The target was an autophagy-related protein, with this sequence: MAKSSFKMEHTLERRQAEASHIREKYPDRIPVIVERAEKSGVPEIDKKKYLVPADLTVGQFVYVVRKRIKLGPEKAIFIFVKNILPPTASMMSVIYEEYKDEDGFLYMTYSGENTFGF

The starting binder was a nanobody: QVQLAETGGGLVQPGGARTLSCAASESIWGKPDVGWYRQAPGKPRELVAEIDKSGRIDYGDSLKGRFTISRDNAANTVNLQMNNLAPEDTALYYCNAMKVTYMTWDDYWGQGTQVTVSS

Here is the predicted structure of the unmutated complex.
């Protein structure tokens, strides 16, 4: 299983510098890296880098991701942080503070399947 | 697709001056953050100067007073005036534009232009 392609493409020092810079310029936003899970059954996303309002909920962000991948309304999508499905009512700022990476980005993975079930 | 091209590099004597120019292939509407970065051999890339979307200018700590960034919206260029150049200013200078749209951001970088300061 490959790790984050964003992490493979950039050194830790570069990622830290970018996250620090964007947070300084947009302090009320959360920098998020969104990537598709392996064997997910859903389309690839066209943009990995998201700068989300701190008071946006997880559920609202899931809707944004659905629109970006042009997922049909009948198809499910799940967005994970460190393999955990965060509560949809949680604010992105709360998720960020709990799960942000050492580089300063929040990493989220989406899939068409809930990995906690069969 | 936005492309950035740097010009103005070359060999400069210590104490000399040089202006770098960065041209964009198309207008970058939405007032992106634009700036210059540099990378000296064996060192990480560092901020030289930037103009944010509101027009606020920020300089790298060691560069205040010697370097001036300006933006020409009519020419769609970003210029860096460098004065009193020293050997430690030798680096590959990159132009950058950061466009923030609804909940995403994109970075655009040029290929860089070399500035070499030597006697």
């Amino acid at each position: 299983m490959a790790k984050s392609s964003f992490k493979m493409e950039h050194t830790l020092e570069r990622r830290q510098a970018e996250a620090s810079h964007i947070r300084e310029k947009y302090p009320d936003r959360i920098p998020v890296i969104v990537e598709r899970a392996e064997k997910s059954g859903v389309p690839e996303i066209d943009k990995k880098k998201y700068l989300v309002p701190a008071d946006l909920t997880v559920g609202q962000f899931v809707y944004v991701v659905r629109k970006r991948i042009k997922l049909g309304p009948e198809k499910a999508i799940f967005i994970f942080v460190k393999n955990i499905l965060p509560p949809t009512a949680s604010m992105m700022s709360v998720i960020y503070e709990e799960y942000k990476d050492e580089d300063g980005f929040l990493y989220m993975t989406y899939s068409g399947e809930n990995t906690f079930g069969f | 697709q936005v492309q950035l091209a740097e010009t103005g590099g070359g060999l400069v004597q210590p104490g000399g001056a040089r202006t770098l120019s960065c041209a964009a292939s198309e207008s970058i509407w939405g007032k992106p953050d634009v700036g210059w970065y540099r990378q000296a051999p064996g060192k990480p890339r560092e901020l030289v100067a930037e103009i944010d979307k509101s027009g606020r200018i920020d300089y790298g700590d060691s560069l205040k007073g010697r370097f001036t960034i300006s933006r020409d919206n009519a020419a769609n260029t970003v210029n860096l005036q460098m004065n009193n150049l020293a050997p430690e200013d030798t680096a590959l200078y990159y132009c950058n534009a950061m466009k923030v749209t609804y909940m995403t951001w994109d970075d655009y970088w040029g290929q860089g232009t070399q500035v070499t300061v030597s006697s």

Residues are numbered sequentially along each chain, not by an antibody scheme. Every structure and every shift in binding was computed, and none was measured.

The site on the target had a helix carrying Glu18, His21, Ile22 and Lys25, followed by Tyr26 and Arg29. Beside it, Lys47 led into a strand running from Lys49 to Pro53, and beyond lay Leu56, Phe61, Val64 and Arg68. The nanobody reached this surface mainly through its third binding loop, CDR3. The starting design was our first baseline, and a variant's changes were kept only if it scored above the baseline of the moment.

## Variant 1: positions 50 and 53

Glu50 to Leu and Lys53 to Ile, both in CDR2, scored below the baseline. Glu50 had formed a salt bridge with target Lys25, while Lys53 only grazed target Tyr26. The variant could not be placed reliably on the target. Losing the charge pair was a plausible cause, though the changes were not separated.

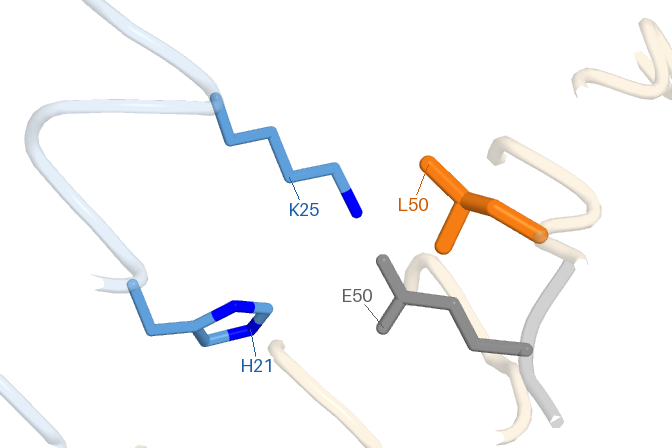
Binder Glu50 to Leu, with the old side chain in gray, the new in orange, and target His21 and Lys25 in blue. These views use one predicted model apiece and draw its polar contacts as dashes; the text goes by what most predictions agree on, which may be fewer bonds.

## Variant 2: positions 50 and 104

With Glu50 to Ala and Thr104 to Ala, the nanobody was expected to be a weaker binder. Alanine could not pair with target Lys25, and it offered less surface where Thr104, in CDR3, had rested on target Lys47 and Tyr50. No dependable pose emerged, and either loss could have mattered.

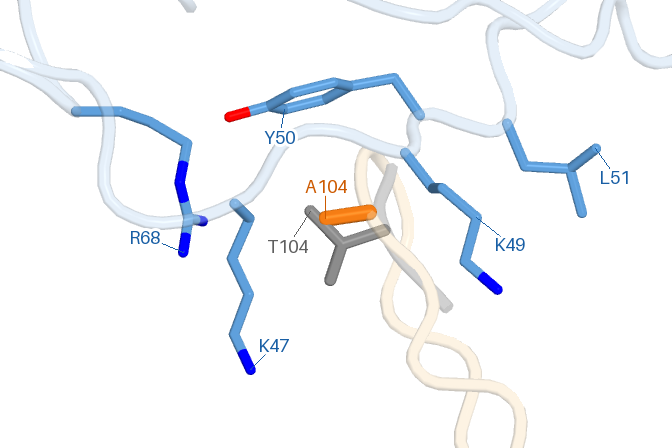
Binder Thr104 to Ala, near target Lys47, Tyr50 and Arg68.

## Variant 3: positions 103, 106 and 107

Met103 to Asp, Asp106 to Gly and Asp107 to Leu, all in CDR3, scored below the baseline. Met103 had lain against target Val52, Pro53, Leu56 and Val64, a greasy patch probably ill suited to a charge. The original aspartates had paired with target Lys47 and Lys49, respectively. The new pose was uncertain, and no single change could be blamed.

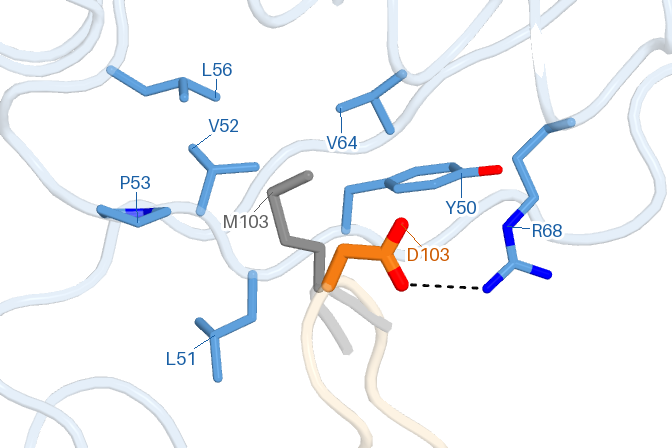
Binder Met103 to Asp, near target Val52, Pro53, Leu56 and Val64.

## Variant 4: positions 50 and 100

Combining Glu50 to Leu with Val100 to Asp gave a design expected to be a far weaker binder. Val100, in CDR3, had touched target Tyr26 and Leu51. The variant had no trustworthy pose, but it may have paid both for losing the bridge to target Lys25 and for bringing an acid to a nonpolar surface.

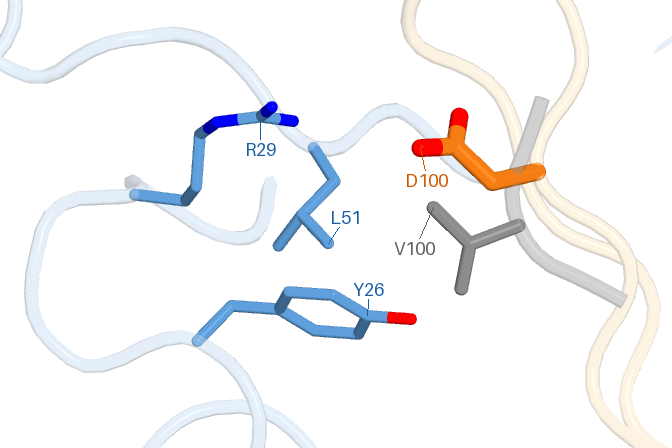
Binder Val100 to Asp, with target Tyr26, Arg29 and Leu51.

## Variant 5: positions 105 and 107

Trp105 to Tyr with Asp107 to Asn scored above the baseline, and both changes were carried forward. Like tryptophan, tyrosine hydrogen-bonded to target Glu18 and sat against Ile22, Lys49, Tyr50 and Leu51. It gave up target Phe105, but gained packing on Glu18 and a backbone hydrogen bond with Lys49.

Asn107 lost the salt bridge to target Lys49, but also removed a negative charge from beside Glu18. A better-seated ring, less repulsion, or both could explain the gain.

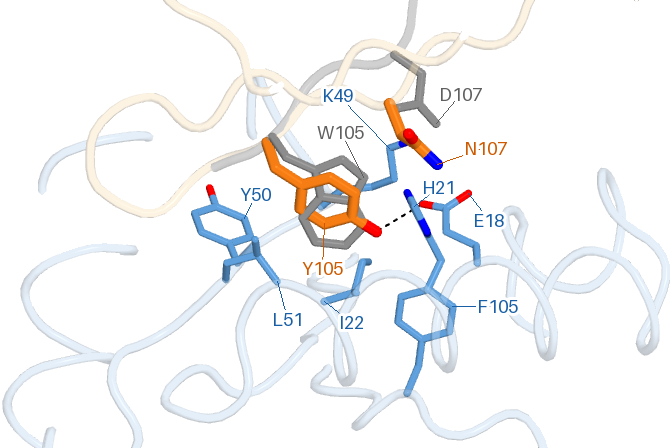
Binder Trp105 to Tyr and Asp107 to Asn, with target Glu18, Ile22, Lys49 and Phe105.

## Variant 6: position 107

Asn107 to His scored about level with the baseline, so asparagine stayed. Where asparagine had made only glancing contact, histidine leaned on target Glu18 and hydrogen-bonded to His21. However, binder Asn96 lost its own bond to that target histidine, among other shifts, so gains and losses may have cancelled.

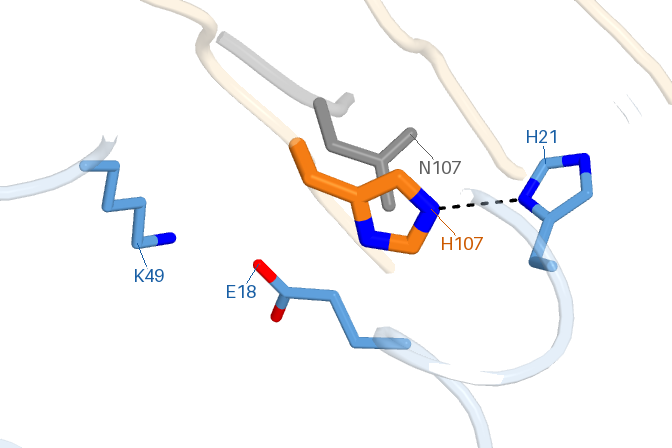
Binder Asn107 to His, beside target Glu18, His21 and Lys49.

## Variant 7: positions 50 and 105

Glu50 to Leu together with Tyr105 to Leu scored far below the baseline. Gone were the acid that paired with target Lys25 and the aromatic side chain that reached from the target's strand to Glu18. Leucine probably could not fill those roles, although the pose was too uncertain to show what it did instead.

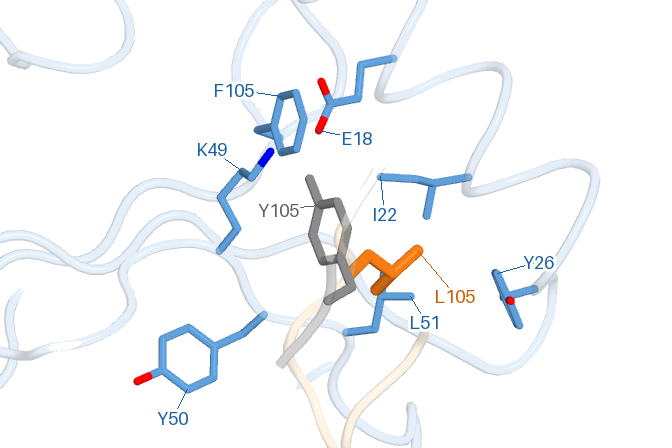
Binder Tyr105 to Leu, laid onto the earlier design's pose, near target Glu18, Ile22, Lys49 and Leu51.

## Variant 8: positions 102 and 104

Tyr102 to Pro with Thr104 to Val was expected to give a weaker binder. Tyr102 had hardly met the target, and proline gained a backbone hydrogen bond to target Arg29. Valine kept contact with target Tyr50 but lost Lys47 and Arg68, while binder Asn96 and Trp109 lost contacts with target His21. Proline's rigid backbone may have shifted the loop, but it was not tested alone.

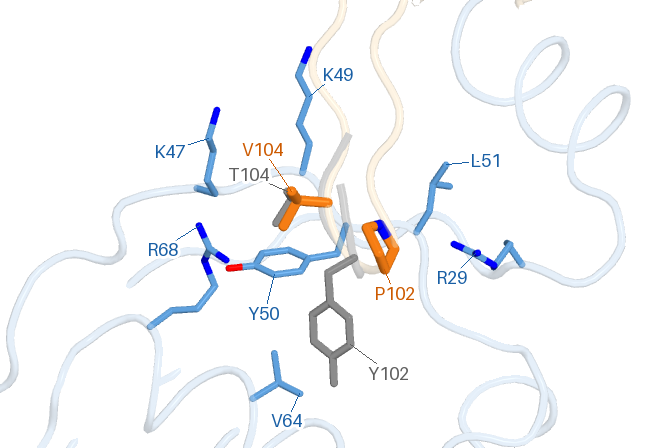
Binder Tyr102 to Pro and Thr104 to Val, with target Arg29, Lys47, Tyr50 and Arg68.

## Variant 9: positions 100 and 104

Val100 to Leu with Thr104 to Val scored above the baseline and replaced it. The longer leucine kept target Tyr26 and also reached Arg29 and Leu51, plausibly filling spare room. This time Val104 retained threonine's contacts with target Lys47, Tyr50 and Arg68. Valine was therefore acceptable in this company, which made proline the likelier problem in the previous variant.

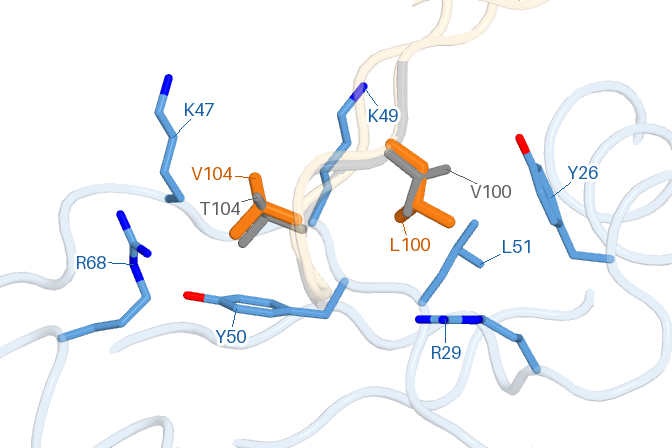
Binder Val100 to Leu and Thr104 to Val, with target Tyr26, Arg29, Tyr50 and Leu51.

## Variant 10: position 105

Tyr105 to Phe, on its own, scored below the baseline. The ring kept most of its packing and the backbone stayed bonded to target Lys49, but without the hydroxyl, the hydrogen bond and packing with target Glu18 disappeared. Contacts elsewhere with target Tyr26 and Arg29 also slipped. In this setting, the hydroxyl seemed to help seat the loop.

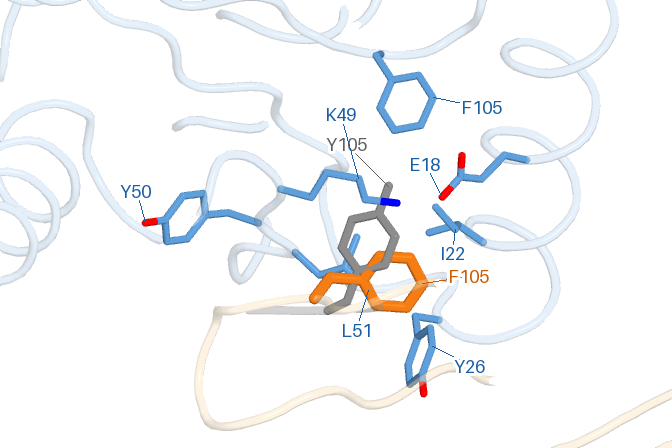
Binder Tyr105 to Phe, among target Glu18, Ile22, Lys49 and Leu51.

## Variant 11: position 103

Met103 to Leu left predicted binding about unchanged and was not kept. Leucine preserved the backbone hydrogen bond with target Leu51 and covered Val52, Pro53, Phe61 and Val64, missing only Leu56. This patch of the target appeared to accept either nonpolar side chain.

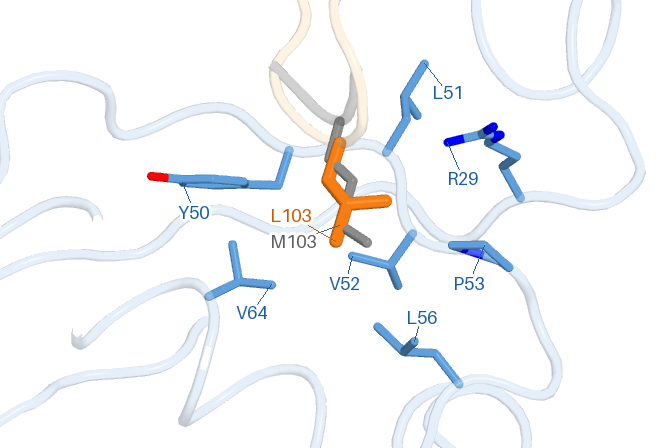
Binder Met103 to Leu, with target Leu51, Val52, Pro53, Leu56 and Val64.

## Variant 12: position 98

Met98 to Val, near the start of CDR3, was expected to make a far stronger binder, and it became the baseline. Valine kept target Ile22 and Tyr26 and added Lys25. Binder Asn96 and Asn107 settled against target His21 and Glu18, although binder Asp33 lost its salt bridge to target Lys25. A compact, branched side chain may have let the nanobody fit more snugly along the helix.

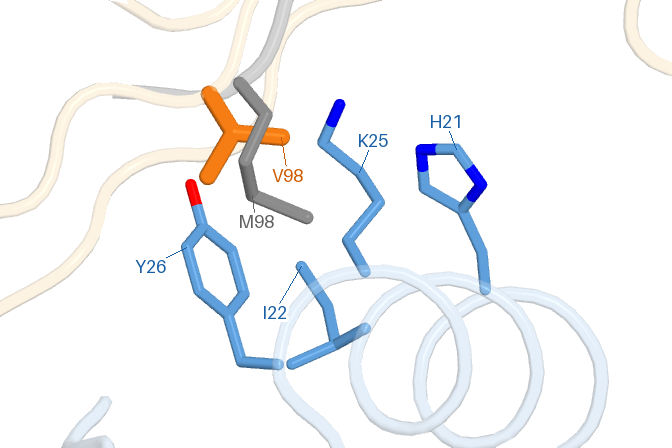
Binder Met98 to Val, beside target His21, Ile22, Lys25 and Tyr26.

## Variant 13: positions 32, 50 and 102

Pro32 to Phe, Glu50 to Asp and Tyr102 to Gln together scored above the baseline, and all were kept. Position 32, in CDR1, had no lasting target contact before or after. Asp50 maintained the bridge to target Lys25, and Gln102 the backbone bond to target Arg29. Binder Tyr105 picked up packing on target Glu18, but the contacts did little to explain the gain.

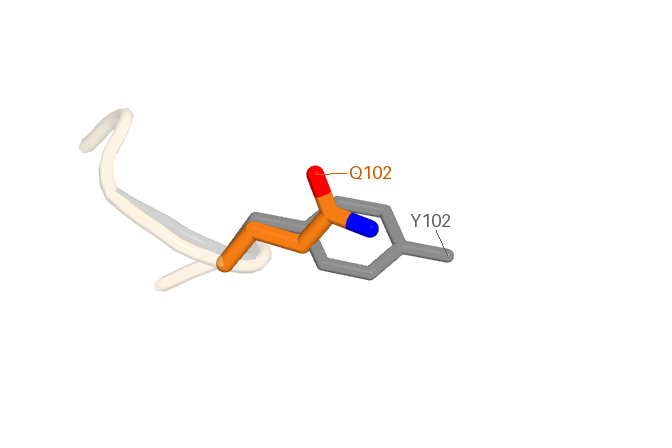
Binder Tyr102 to Gln, with no target residue close enough to be drawn.

## Variant 14: positions 98 and 107

Val98 to Leu with Asn107 to Ser scored far below the baseline. Leucine held on to target Tyr26 but lost Ile22 and Lys25. Asparagine had rested on target Glu18 and Ile22, whereas the shorter serine only skimmed Glu18 and Lys49. Both positions lost contact with the helix, so either could have been responsible.

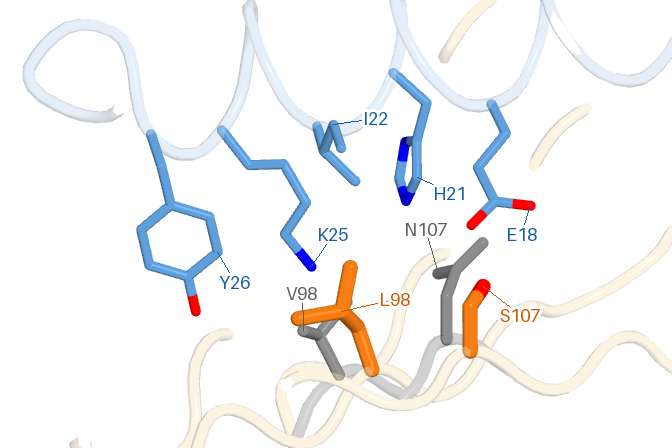
Binder Val98 to Leu and Asn107 to Ser, with target Glu18, Ile22, Lys25 and Tyr26.

## Variant 15: position 105

After Tyr105 to Glu, the design was expected to be a far weaker binder. Glutamate hydrogen-bonded to target Tyr26 and still touched Leu51, but abandoned Glu18, Ile22, Lys49 and Tyr50. An acid was probably a poor match for a partly nonpolar pocket bordered by another acid. Salt bridges gained elsewhere, to target Lys25 and Lys47, did not compensate.

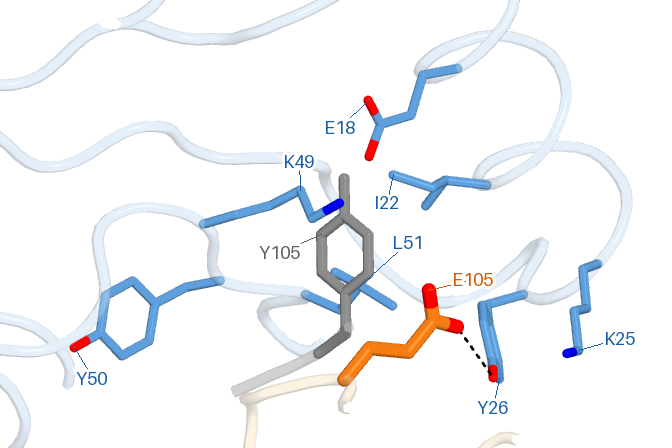
Binder Tyr105 to Glu, among target Glu18, Ile22, Tyr26 and Leu51.

## Variant 16: position 98

Val98 to Trp scored far below the baseline. Tryptophan touched all of valine's partners and target His21 as well, so its own contacts did not explain the drop. But binder Asn96 lost its hold on target His21, and binder Leu100 left target Arg29. The bulky ring may have pushed its neighbours off the surface.

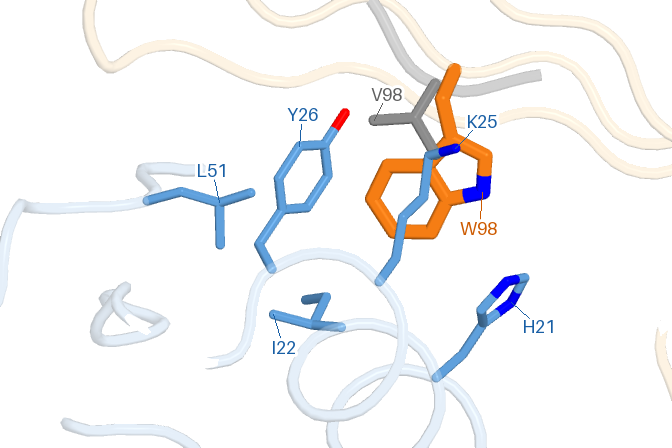
Binder Val98 to Trp, beside target His21, Ile22, Lys25 and Tyr26.

## Variant 17: positions 103 and 105

Met103 to Leu with Tyr105 to Phe scored about the same as the baseline, which stayed in place. Leucine lost target Leu56 and Phe61. The binder's new phenylalanine lost the bond to target Glu18 but reached the target's own Phe105, and both positions kept their backbone bonds to the strand. Since the same ring change had been costly earlier, the hydroxyl's value apparently depended on the surrounding sequence.

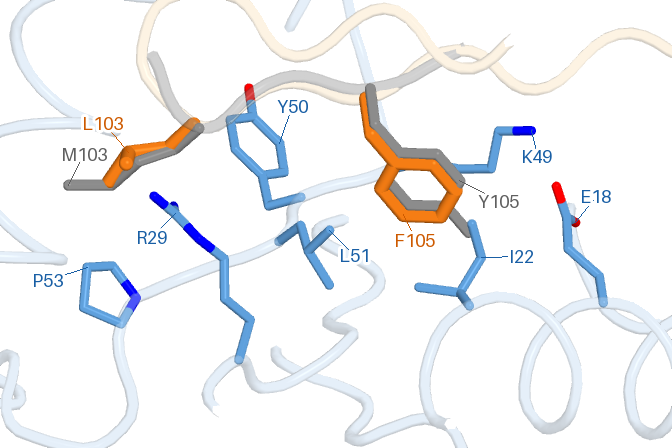
Binder Met103 to Leu and Tyr105 to Phe, with target Glu18, Lys49, Leu51 and Pro53.

## Variant 18: position 98

Val98 to Asn was expected to yield a far weaker binder. Asparagine hydrogen-bonded to target Lys25 but gave up valine's packing on Ile22, Lys25 and Tyr26, and binder Asn96 again parted from target His21. Small size alone was seemingly not enough, and this spot probably needed a nonpolar surface too.

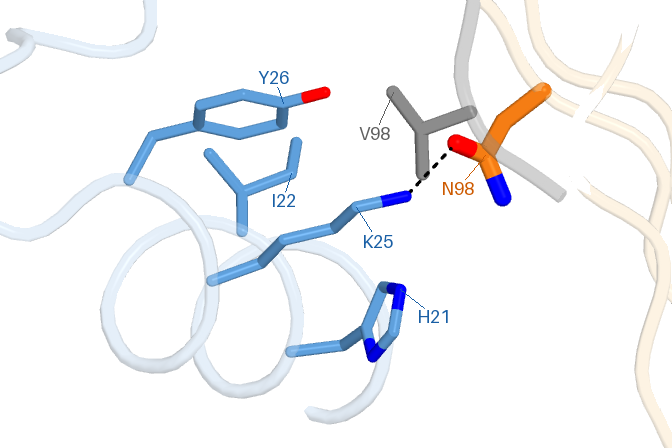
Binder Val98 to Asn, beside target His21, Ile22, Lys25 and Tyr26.

## The final design and what the target favored

The best design was variant 13, which scored far above the start: QVQLAETGGGLVQPGGARTLSCAASESIWGKFDVGWYRQAPGKPRELVADIDKSGRIDYGDSLKGRFTISRDNAANTVNLQMNNLAPEDTALYYCNAVKLTQMVYDNYWGQGTQVTVSS

It carried Pro32 to Phe, Glu50 to Asp, Met98 to Val, Val100 to Leu, Tyr102 to Gln, Thr104 to Val, Trp105 to Tyr and Asp107 to Asn, and its interface was predicted with confidence.

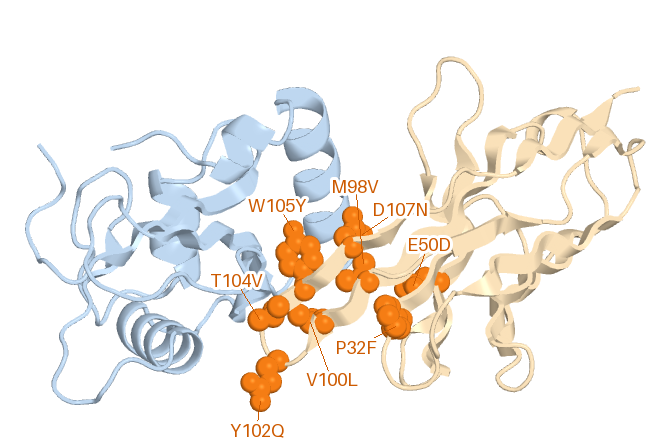
The final complex, with the target in pale blue, the binder in pale orange, and side chains that differ from the start as orange spheres.

So what did this target want? The predictions favored a closely fitting, largely nonpolar CDR3 surface. The clearest preference was for a compact valine at binder position 98, against target Ile22, Lys25 and Tyr26. Position 105 favored an aromatic ring between helix and strand, with tyrosine the safest choice. Position 103 accepted methionine or leucine on the greasy patch, and both 103 and 105 bonded to the strand through their backbones.

Less certainly, since these changes came in combinations, the predictions favored leucine at binder position 100, a neutral residue at 107 near target Glu18, and an acid at 50 facing target Lys25. Valine or threonine served at 104.

They argued against bulky or polar residues at binder position 98 and an acid at 105, and more tentatively against acids at 100 or 103, proline at 102, and removing the charge at 50. An added hydrogen bond or salt bridge seldom made up for lost packing.